# A minibinder interface with a halobacterial cyclic nucleotide-binding domain-containing protein

A valine stands out on one strand of the target site, a small hydrophobic patch among mostly charged and polar side chains. The target is a cyclic nucleotide-binding domain-containing protein from Halobacteria, possibly a single domain of it, and the binder is a helical miniprotein of 93 residues. All structures and binding effects described here are predicted by computation, and none has been measured.

Target sequence: MYSIANLQNVDTRELDGEAPTLLQTAAELESERMRPTVWHYKKGEENAYHRQDQQEELYVVLEGTVDVTIERDDQRDVVELTAEDVLLVPPESWRQLRAVEESRVLVVGAPNVADDGILEE

Starting binder sequence: NEAEKAALEAEFDRLDAQSEVVRKQLIDAQKELDALNGPGEVNPKTKEEKERIKADPEIQRRIAELKALIARLFAELRRLWARMLAILRELAQ

Folding the sequences together gives this model.
């Protein structure tokens, strides 16, 4: 059966530090095969530099502008994404988002695996 | 205290402007590197072109220079962003 969520009403989770706020969209939708989340960034907030263990991730900028640091060979590229830009990241690629301005980003991971992130040592 | 908050906000704005300059320099260097050596969507190269580039010592020297520049600019950008993030923490207290 289908489900509907309004992002204004989805429970939020604040991470430690100046990390972005998670809108717990997958929990609200009770999704089974994919894990949709929305992240709200204040200007300058960033995720940790990380990769995923299993999940391919789709990123869609809903509002604002983010810089994405993405591993490429022996360097880290910085790519600017703004509203309506879409990015696909395979699980093994290292990435980090940082908000250039207040931003919202939809992230959809598949398969649906919680806590799939792997941090750099 | 309002004076300390204003000083932090001013420092954040200065770092933001400086980081924007560095970020543009970094992106420009990345574009030049992609034009010379990247598999970029905008400028795909044939196998023959790739072999010619690999064999050209002037192009290889420029590639090495760009990689070094990108590394320096990225490190500077991370330093600026880290200072900005630290200011955000201070303002949140």
């Amino acid at each position: 059966m289908y489900s509907i969520a309004n992002l204004q009403n989805v429970d939020t989770r604040e991470l430690d530090g100046e990390a972005p706020t998670l809108l717990q969209t997958a929990a609200e939708l009770e999704s089974e095969r994919m894990r949709p989340t929305v992240w709200h960034y204040k200007k300058g907030e960033e995720n940790a530099y990380h990769r995923q263990d299993q999940q391919e991730e789709l990123y869609v900028v809903l509002e604002g502008t983010v810089d994405v640091t993405i591993e490429r060979d022996d360097q880290r590229d910085v790519v600017e994404l703004t509203a309506e830009d879409v990015l696909l990241v395979p699980p093994e690629s290292w990435r980090q988002l940082r908000a250039v301005e207040e931003s919202r980003v939809l992230v959809v991971g598949a398969p649906n695996v919680a806590d799939d992130g792997i941090l750099e040592e | 205290n309002e004076a300390e908050k204003a000083a932090l906000e001013a420092e954040f704005d200065r770092l933001d402007a400086q980081s924007e300059v560095v970020r543009k320099q970094l992106i420009d260097a990345q574009k030049e590197l992609d034009a010379l050596n990247g598999p970029g969507e905008v400028n795909p190269k044939t196998k023959e072109e790739k072999e010619r580039i690999k064999a050209d010592p002037e192009i290889q020297r420029r590639i090495a220079e760009l990689k070094a520049l990108i590394a320096r600019l990225f490190a500077e950008l991370r330093r600026l962003w880290a200072r900005m993030l630290a200011i955000l923490r201070e303002l949140a207290q």

The binder presents helices 1 and 3 to the strands around this valine, Val78, and to nearby target loops. Each candidate carries one mutation in the baseline, the best design up to that point, and is compared with it.

## Helix 3 and the loop after helix 1

The first candidate changes Arg78 to Tyr in binder helix 3, where the arginine forms a salt bridge with target Glu46. Predicted binding is reduced. The candidate cannot be placed reliably on the target, so its contacts are unknown. A rigid, neutral ring may be a poor substitute for a flexible, positive side chain beside the glutamate.

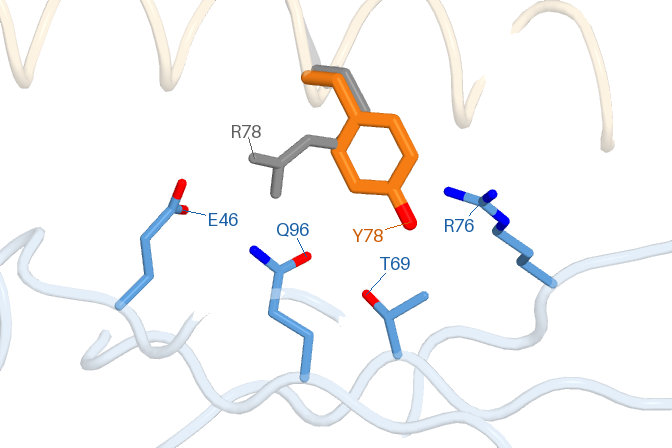
Arg78 to Tyr, overlaid on the earlier pose, with the old side chain in gray, the new one in orange, and target Glu46, Thr69, Arg76 and Gln96 in blue. Here and below, any dashes link polar atoms that lie close in one sampled model; the text counts only contacts that most of the models share.

Pro39 to Phe alters a binder loop residue that only grazes target Arg72. The modelled interface becomes stronger, and Phe39 enters the baseline. The new ring rests against Arg72. Aromatic faces pair well with the flat, positive end of arginine, and this added packing probably accounts for the gain, although removing proline may also free the loop.

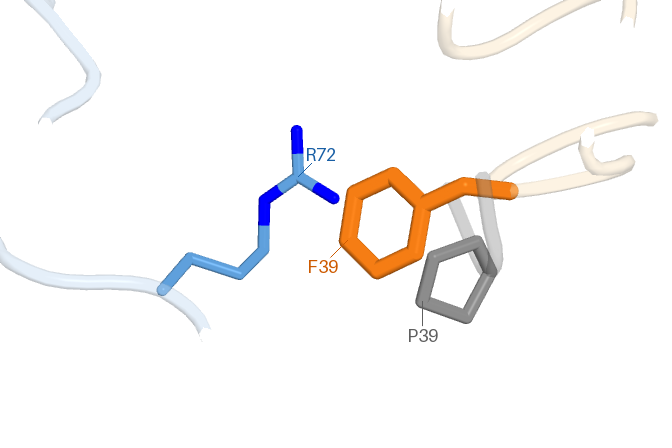
Pro39 to Phe, shown with target Arg72.

In helix 3, Trp81 to His replaces a large ring that lies against target Asp67 and Arg98. The target is expected to find this candidate a looser partner. No dependable bound arrangement emerges. A plausible reading is that the smaller, more polar histidine cannot cover the surface that tryptophan spans.

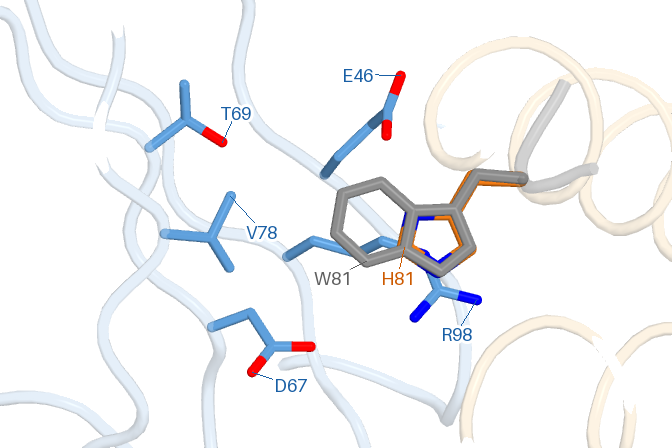
Trp81 to His, overlaid on the earlier pose, with target Glu46, Asp67, Thr69, Val78 and Arg98.

Arg89 to Lys exchanges positive residues near the end of helix 3, where the arginine leans on target Glu18. Computed binding is essentially unchanged, and Arg89 stays. Lysine keeps the packing and forms a salt bridge with Glu18, which suggests that either side chain can serve this acidic loop residue.

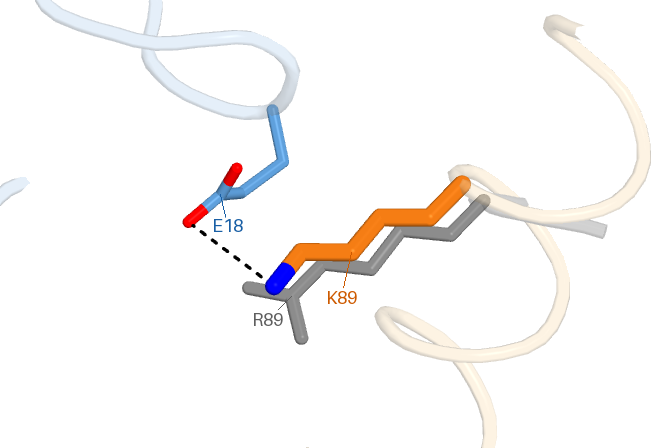
Arg89 to Lys, shown with target Glu18.

One helical turn earlier, Leu85 to Arg places a charge where the binder's leucine contacts target Glu46. The interface is predicted to become much weaker. The model yields no trustworthy placement from which to read contacts. Arginine might seem a natural partner for glutamate, but its length and need for hydration may not suit the space that leucine fills.

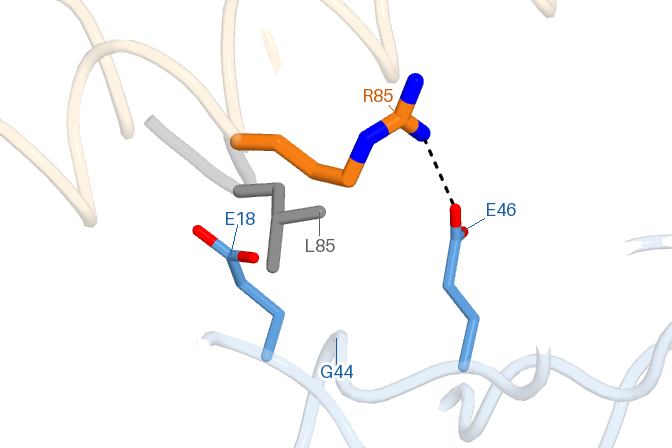
Leu85 to Arg, shown with target Glu18, Gly44 and Glu46.

## Helix 1 and the acidic strand residues

Arg23 to Asn shortens a helix 1 side chain that both packs against and forms salt bridges with target Asp67 and Glu80. The candidate is predicted to be a far looser partner. Its position on the target is uncertain, but asparagine is neutral and probably too short to engage this acidic patch.

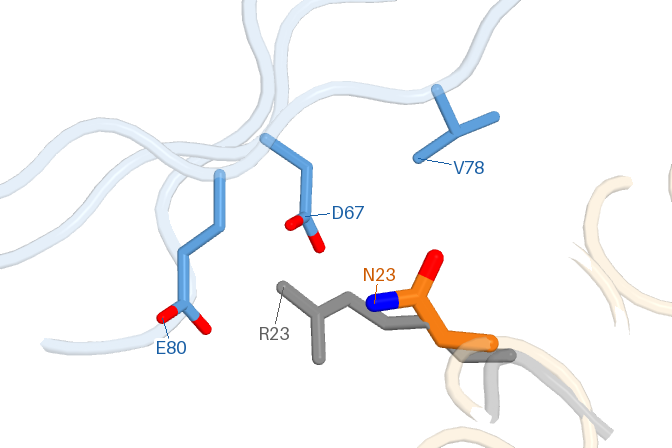
Arg23 to Asn, overlaid on the earlier pose, with target Asp67, Val78 and Glu80.

Arg23 to Lys replaces the same arginine between target Asp67 and Glu80. Predicted binding improves, and Lys23 joins Phe39 in the baseline. Lysine preserves the salt bridges and lies against target Asp67 and Val78, although binder Glu20 now sits near the like charges of Asp67 and Glu80. The slimmer side chain may fit this setting better, but the contacts do not clearly explain the gain.

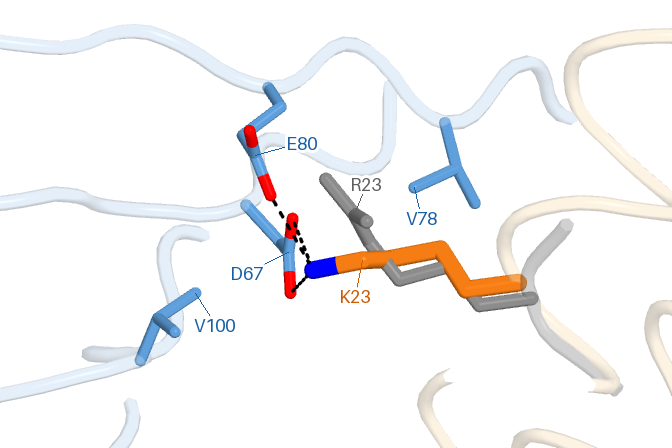
Arg23 to Lys, shown with target Asp67, Val78, Glu80 and Val100.

Farther along helix 1, Leu33 to Arg changes a residue in marginal contact with target Gln75. The computed interface strengthens, and Arg33 is carried forward. The arginine forms a hydrogen bond to Gln75 and a salt bridge with target Asp77, which appear to outweigh its closeness to the positive target Arg72. Elsewhere, binder Lys67 gains packing and a backbone hydrogen bond with Gln75, while Lys23 loses its contact with target Val78.

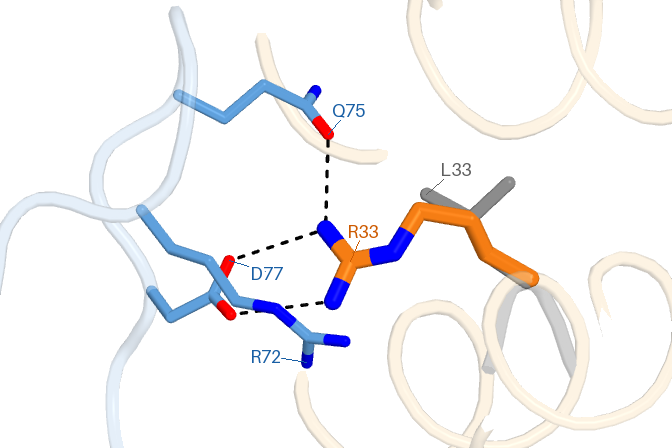
Leu33 to Arg, shown with target Arg72, Gln75 and Asp77.

With Arg33 in place, Lys23 to Arg restores the starting residue where lysine touches target Asp67 and pairs with the charges of Asp67 and Glu80. The target is expected to hold this candidate about as tightly, so Lys23 remains. Arginine makes the same contacts, and binder Glu20 is no longer close to Glu80. Lysine's earlier advantage does not reappear, suggesting that reach and positive charge matter more than the choice between these residues.

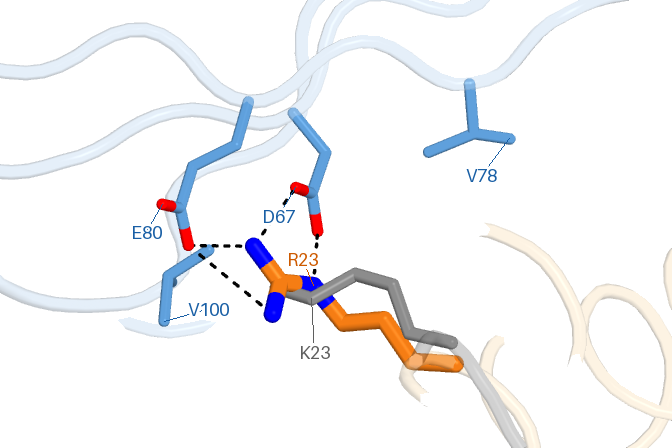
Lys23 to Arg, shown with target Asp67, Val78, Glu80 and Val100.

## The strand surface around target Val78 and Arg72

Phe74 to Met removes a helix 3 ring that covers target Thr69, Arg76 and Val78. Modelled binding stays about level, and Phe74 is retained. Methionine covers the same residues and reaches target Asp77, while binder Lys23 and Trp81 gain contact with Val78. Binder Arg78, however, loses its salt bridge to target Glu46 and its hydrogen bond to Gln96, and approaches the like charge of Arg76. These gains and losses may offset each other.

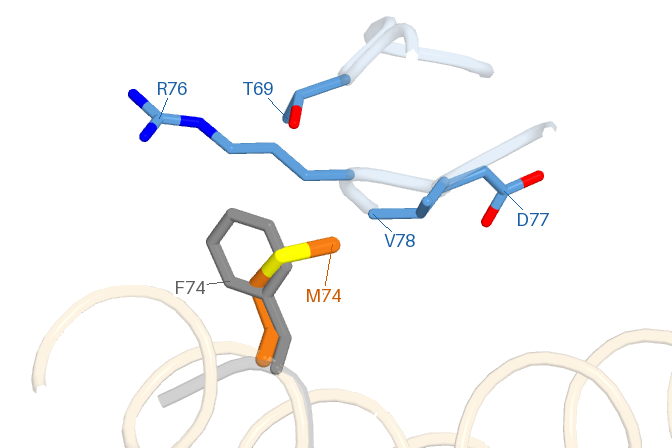
Phe74 to Met, shown with target Thr69, Arg76, Asp77 and Val78.

Asp34 to Asn neutralizes a helix 1 residue that forms a salt bridge with target Arg72. The predicted interface becomes neither stronger nor weaker, and the baseline keeps Asp34. Asparagine makes no lasting contact with the target. The bridge therefore seems to contribute little, as is common for ion pairs that compete with water.

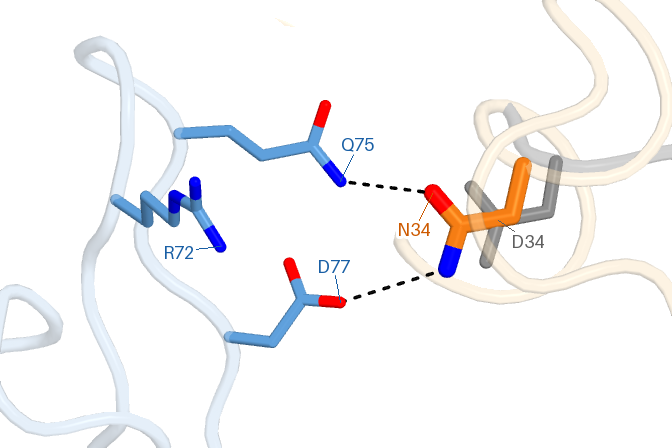
Asp34 to Asn, shown with target Arg72, Gln75 and Asp77.

Lys23 to Tyr puts an aromatic ring in place of the binder's charged link to target Asp67 and Glu80. The result is a much looser partner in the prediction. Tyrosine lies against target Val78 and forms a hydrogen bond to the backbone of Glu80, and binder Glu20 no longer sits near Glu80, but the salt bridges are gone. Together with the asparagine result, this points to a need for positive charge at position 23.

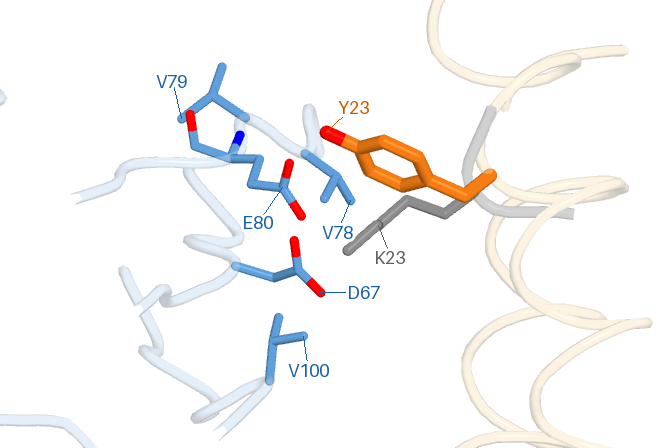
Lys23 to Tyr, shown with target Asp67, Val78, Val79, Glu80 and Val100.

At the end of helix 1, Asn37 to Asp adds a negative charge to a position without persistent target contact. Computed binding improves, and Asp37 is added to the baseline. The aspartate forms a salt bridge with target Arg72, and binder Phe39 regains packing against that arginine. The acid may hold Arg72 where the ring can meet it, with almost no change in side-chain size.

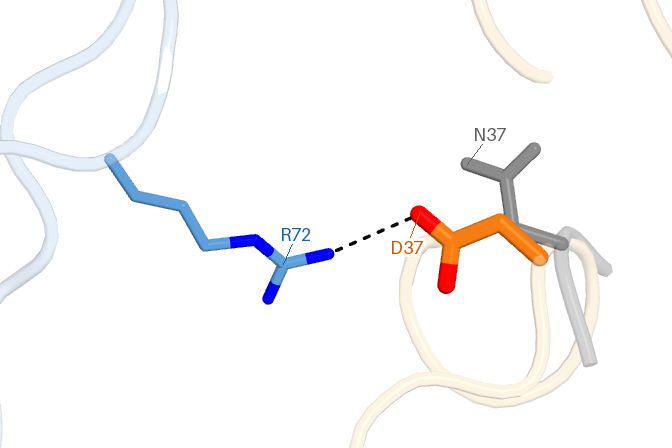
Asn37 to Asp, shown with target Arg72.

Asp34 to Met replaces the neighboring binder aspartate, which still pairs with target Arg72. The modelled interface weakens. Methionine gives up the salt bridge and only brushes target Asp77. Because asparagine is tolerated here, charge loss alone is an incomplete explanation. A hydrophobic chain may be ill suited to these polar surroundings, or Asp34 may matter more once Asp37 is present.

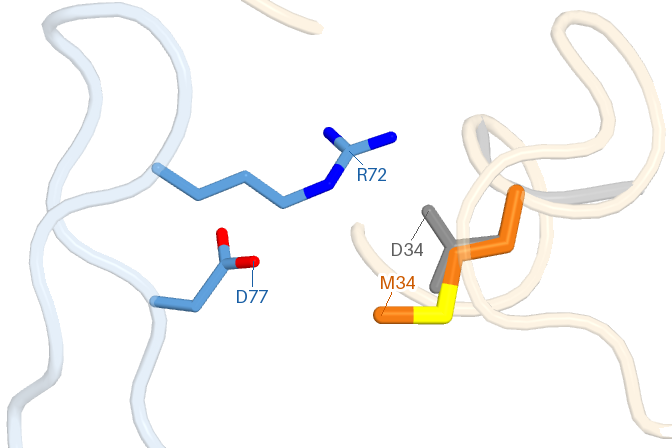
Asp34 to Met, shown with target Arg72 and Asp77.

## The target loops at Lys43 and Glu18

Asp16 to Gln removes the helix 1 charge that pairs with target Lys43. The target is predicted to find this a comparable partner, and Asp16 stays. Glutamine makes only glancing contact with Lys43. Binder Leu85 and Leu88 lose their packing against target Glu46 and Gly44, respectively, while binder Glu20 is no longer near target Asp67. The lost loop contacts may be minor, or reduced repulsion may compensate for them.

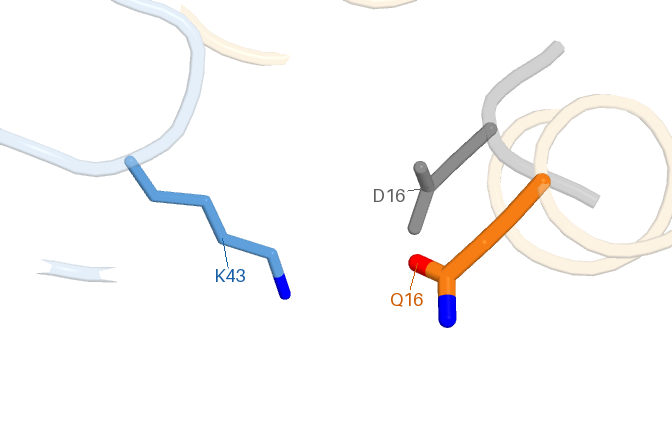
Asp16 to Gln, shown with target Lys43.

Near the binder's C terminus, Ala92 to Tyr enlarges a residue that scarcely reaches target Glu18. Predicted binding is about the same, and the mutation is not adopted. Tyrosine finds no stable contact with the target, so its extra surface probably faces solvent.

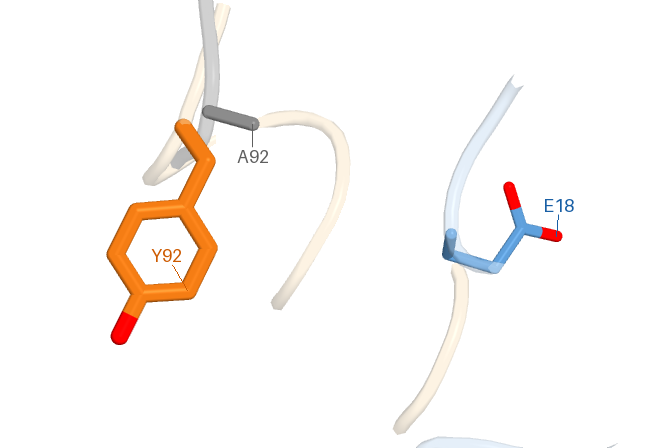
Ala92 to Tyr, shown with target Glu18.

## The target's strand backbone and acidic loops

Gln30 to Val changes a helix 1 residue that lies along target Asp77 and forms a hydrogen bond to the backbone of Val78. The computed interface becomes far weaker. The binder adopts a different pose, in which Val30 contacts target Ala27, outside the original site. Valine's side chain cannot form hydrogen bonds and is less favorable in a helix, and the shift suggests that glutamine helps align the binder with the strand.

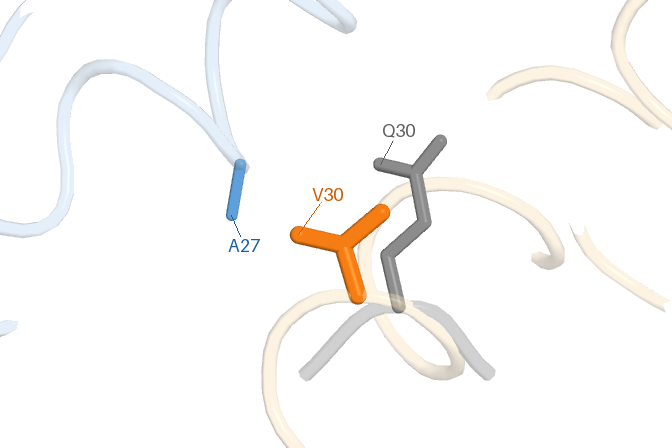
Gln30 to Val, with the old binder overlaid on the new pose and target Ala27 shown.

One turn away, Leu26 to Tyr replaces a binder leucine that rests on target Val78. This candidate is expected to bind more loosely. Tyrosine keeps that packing and adds hydrogen bonds to the backbone of target Arg76 and Val78, but binder Gln30 loses its packing against Asp77. The larger ring may crowd Gln30 at a cost that the new bonds do not repay.

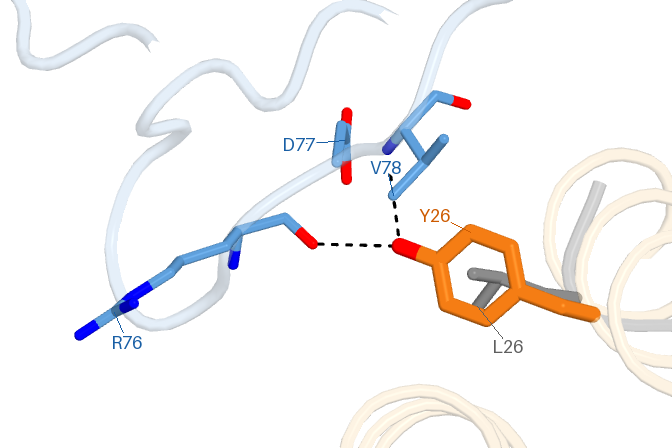
Leu26 to Tyr, shown with target Arg76, Asp77 and Val78.

In helix 3, Leu85 to His alters a residue that now contacts both Glu18 and Glu46 of the target. The interface is predicted to keep about the same strength, and Leu85 remains. Histidine preserves this packing and forms a hydrogen bond to the Glu18 backbone. Binder Trp81 gains contact with target Val78, while binder Arg78 loses its salt bridge to Glu46. Set beside the arginine result, this suggests that position 85 accepts a compact, largely neutral side chain.

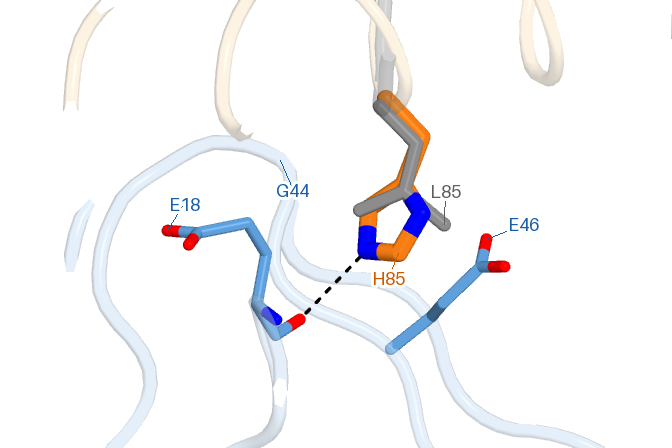
Leu85 to His, shown with target Glu18, Gly44 and Glu46.

## The whole interface

The best design combines Pro39 to Phe, Arg23 to Lys, Leu33 to Arg and Asn37 to Asp. Its predicted binding is far better than that of the starting binder, and its interface is modelled with confidence.

Final binder sequence: NEAEKAALEAEFDRLDAQSEVVKKQLIDAQKERDALDGFGEVNPKTKEEKERIKADPEIQRRIAELKALIARLFAELRRLWARMLAILRELAQ

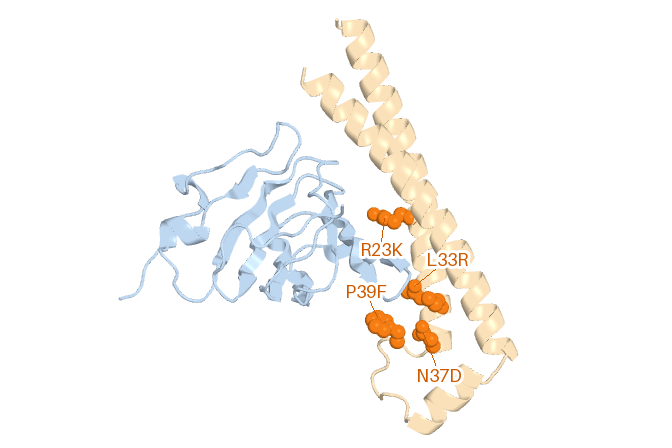
The final complex, with the target in pale blue, the binder in pale orange and the side chains that differ from the start as orange spheres.

Along the target's strands, the predictions favor a long, positive side chain at binder position 23, either lysine or arginine, facing Asp67 and Glu80. They also favor glutamine at 30 to bond with the Val78 backbone, and leucine at 26 to cover the valine's side chain. Around the end of helix 1, the gains come from positions that initially make little or no contact: arginine at 33 engages target Gln75 and Asp77, while aspartate at 37 and phenylalanine at 39 meet target Arg72.

On helix 3, the predictions favor a sizeable hydrophobic residue at 74, arginine over tyrosine at 78, tryptophan over histidine at 81, and leucine or histidine at 85. The value of binder Arg78 may extend beyond its salt bridge, which some candidates lose with no net predicted penalty. Positions 16, 89 and 92 tolerate the substitutions tried.

The changes to avoid, on these predictions, are a neutral residue at 23, loss of the hydrogen-bonding side chain at 30, a bulky ring at 26, a hydrophobic chain at 34 and arginine at 85. Although the site is rich in acidic residues, it appears to reward positive charge only where the side chain has room to reach a partner.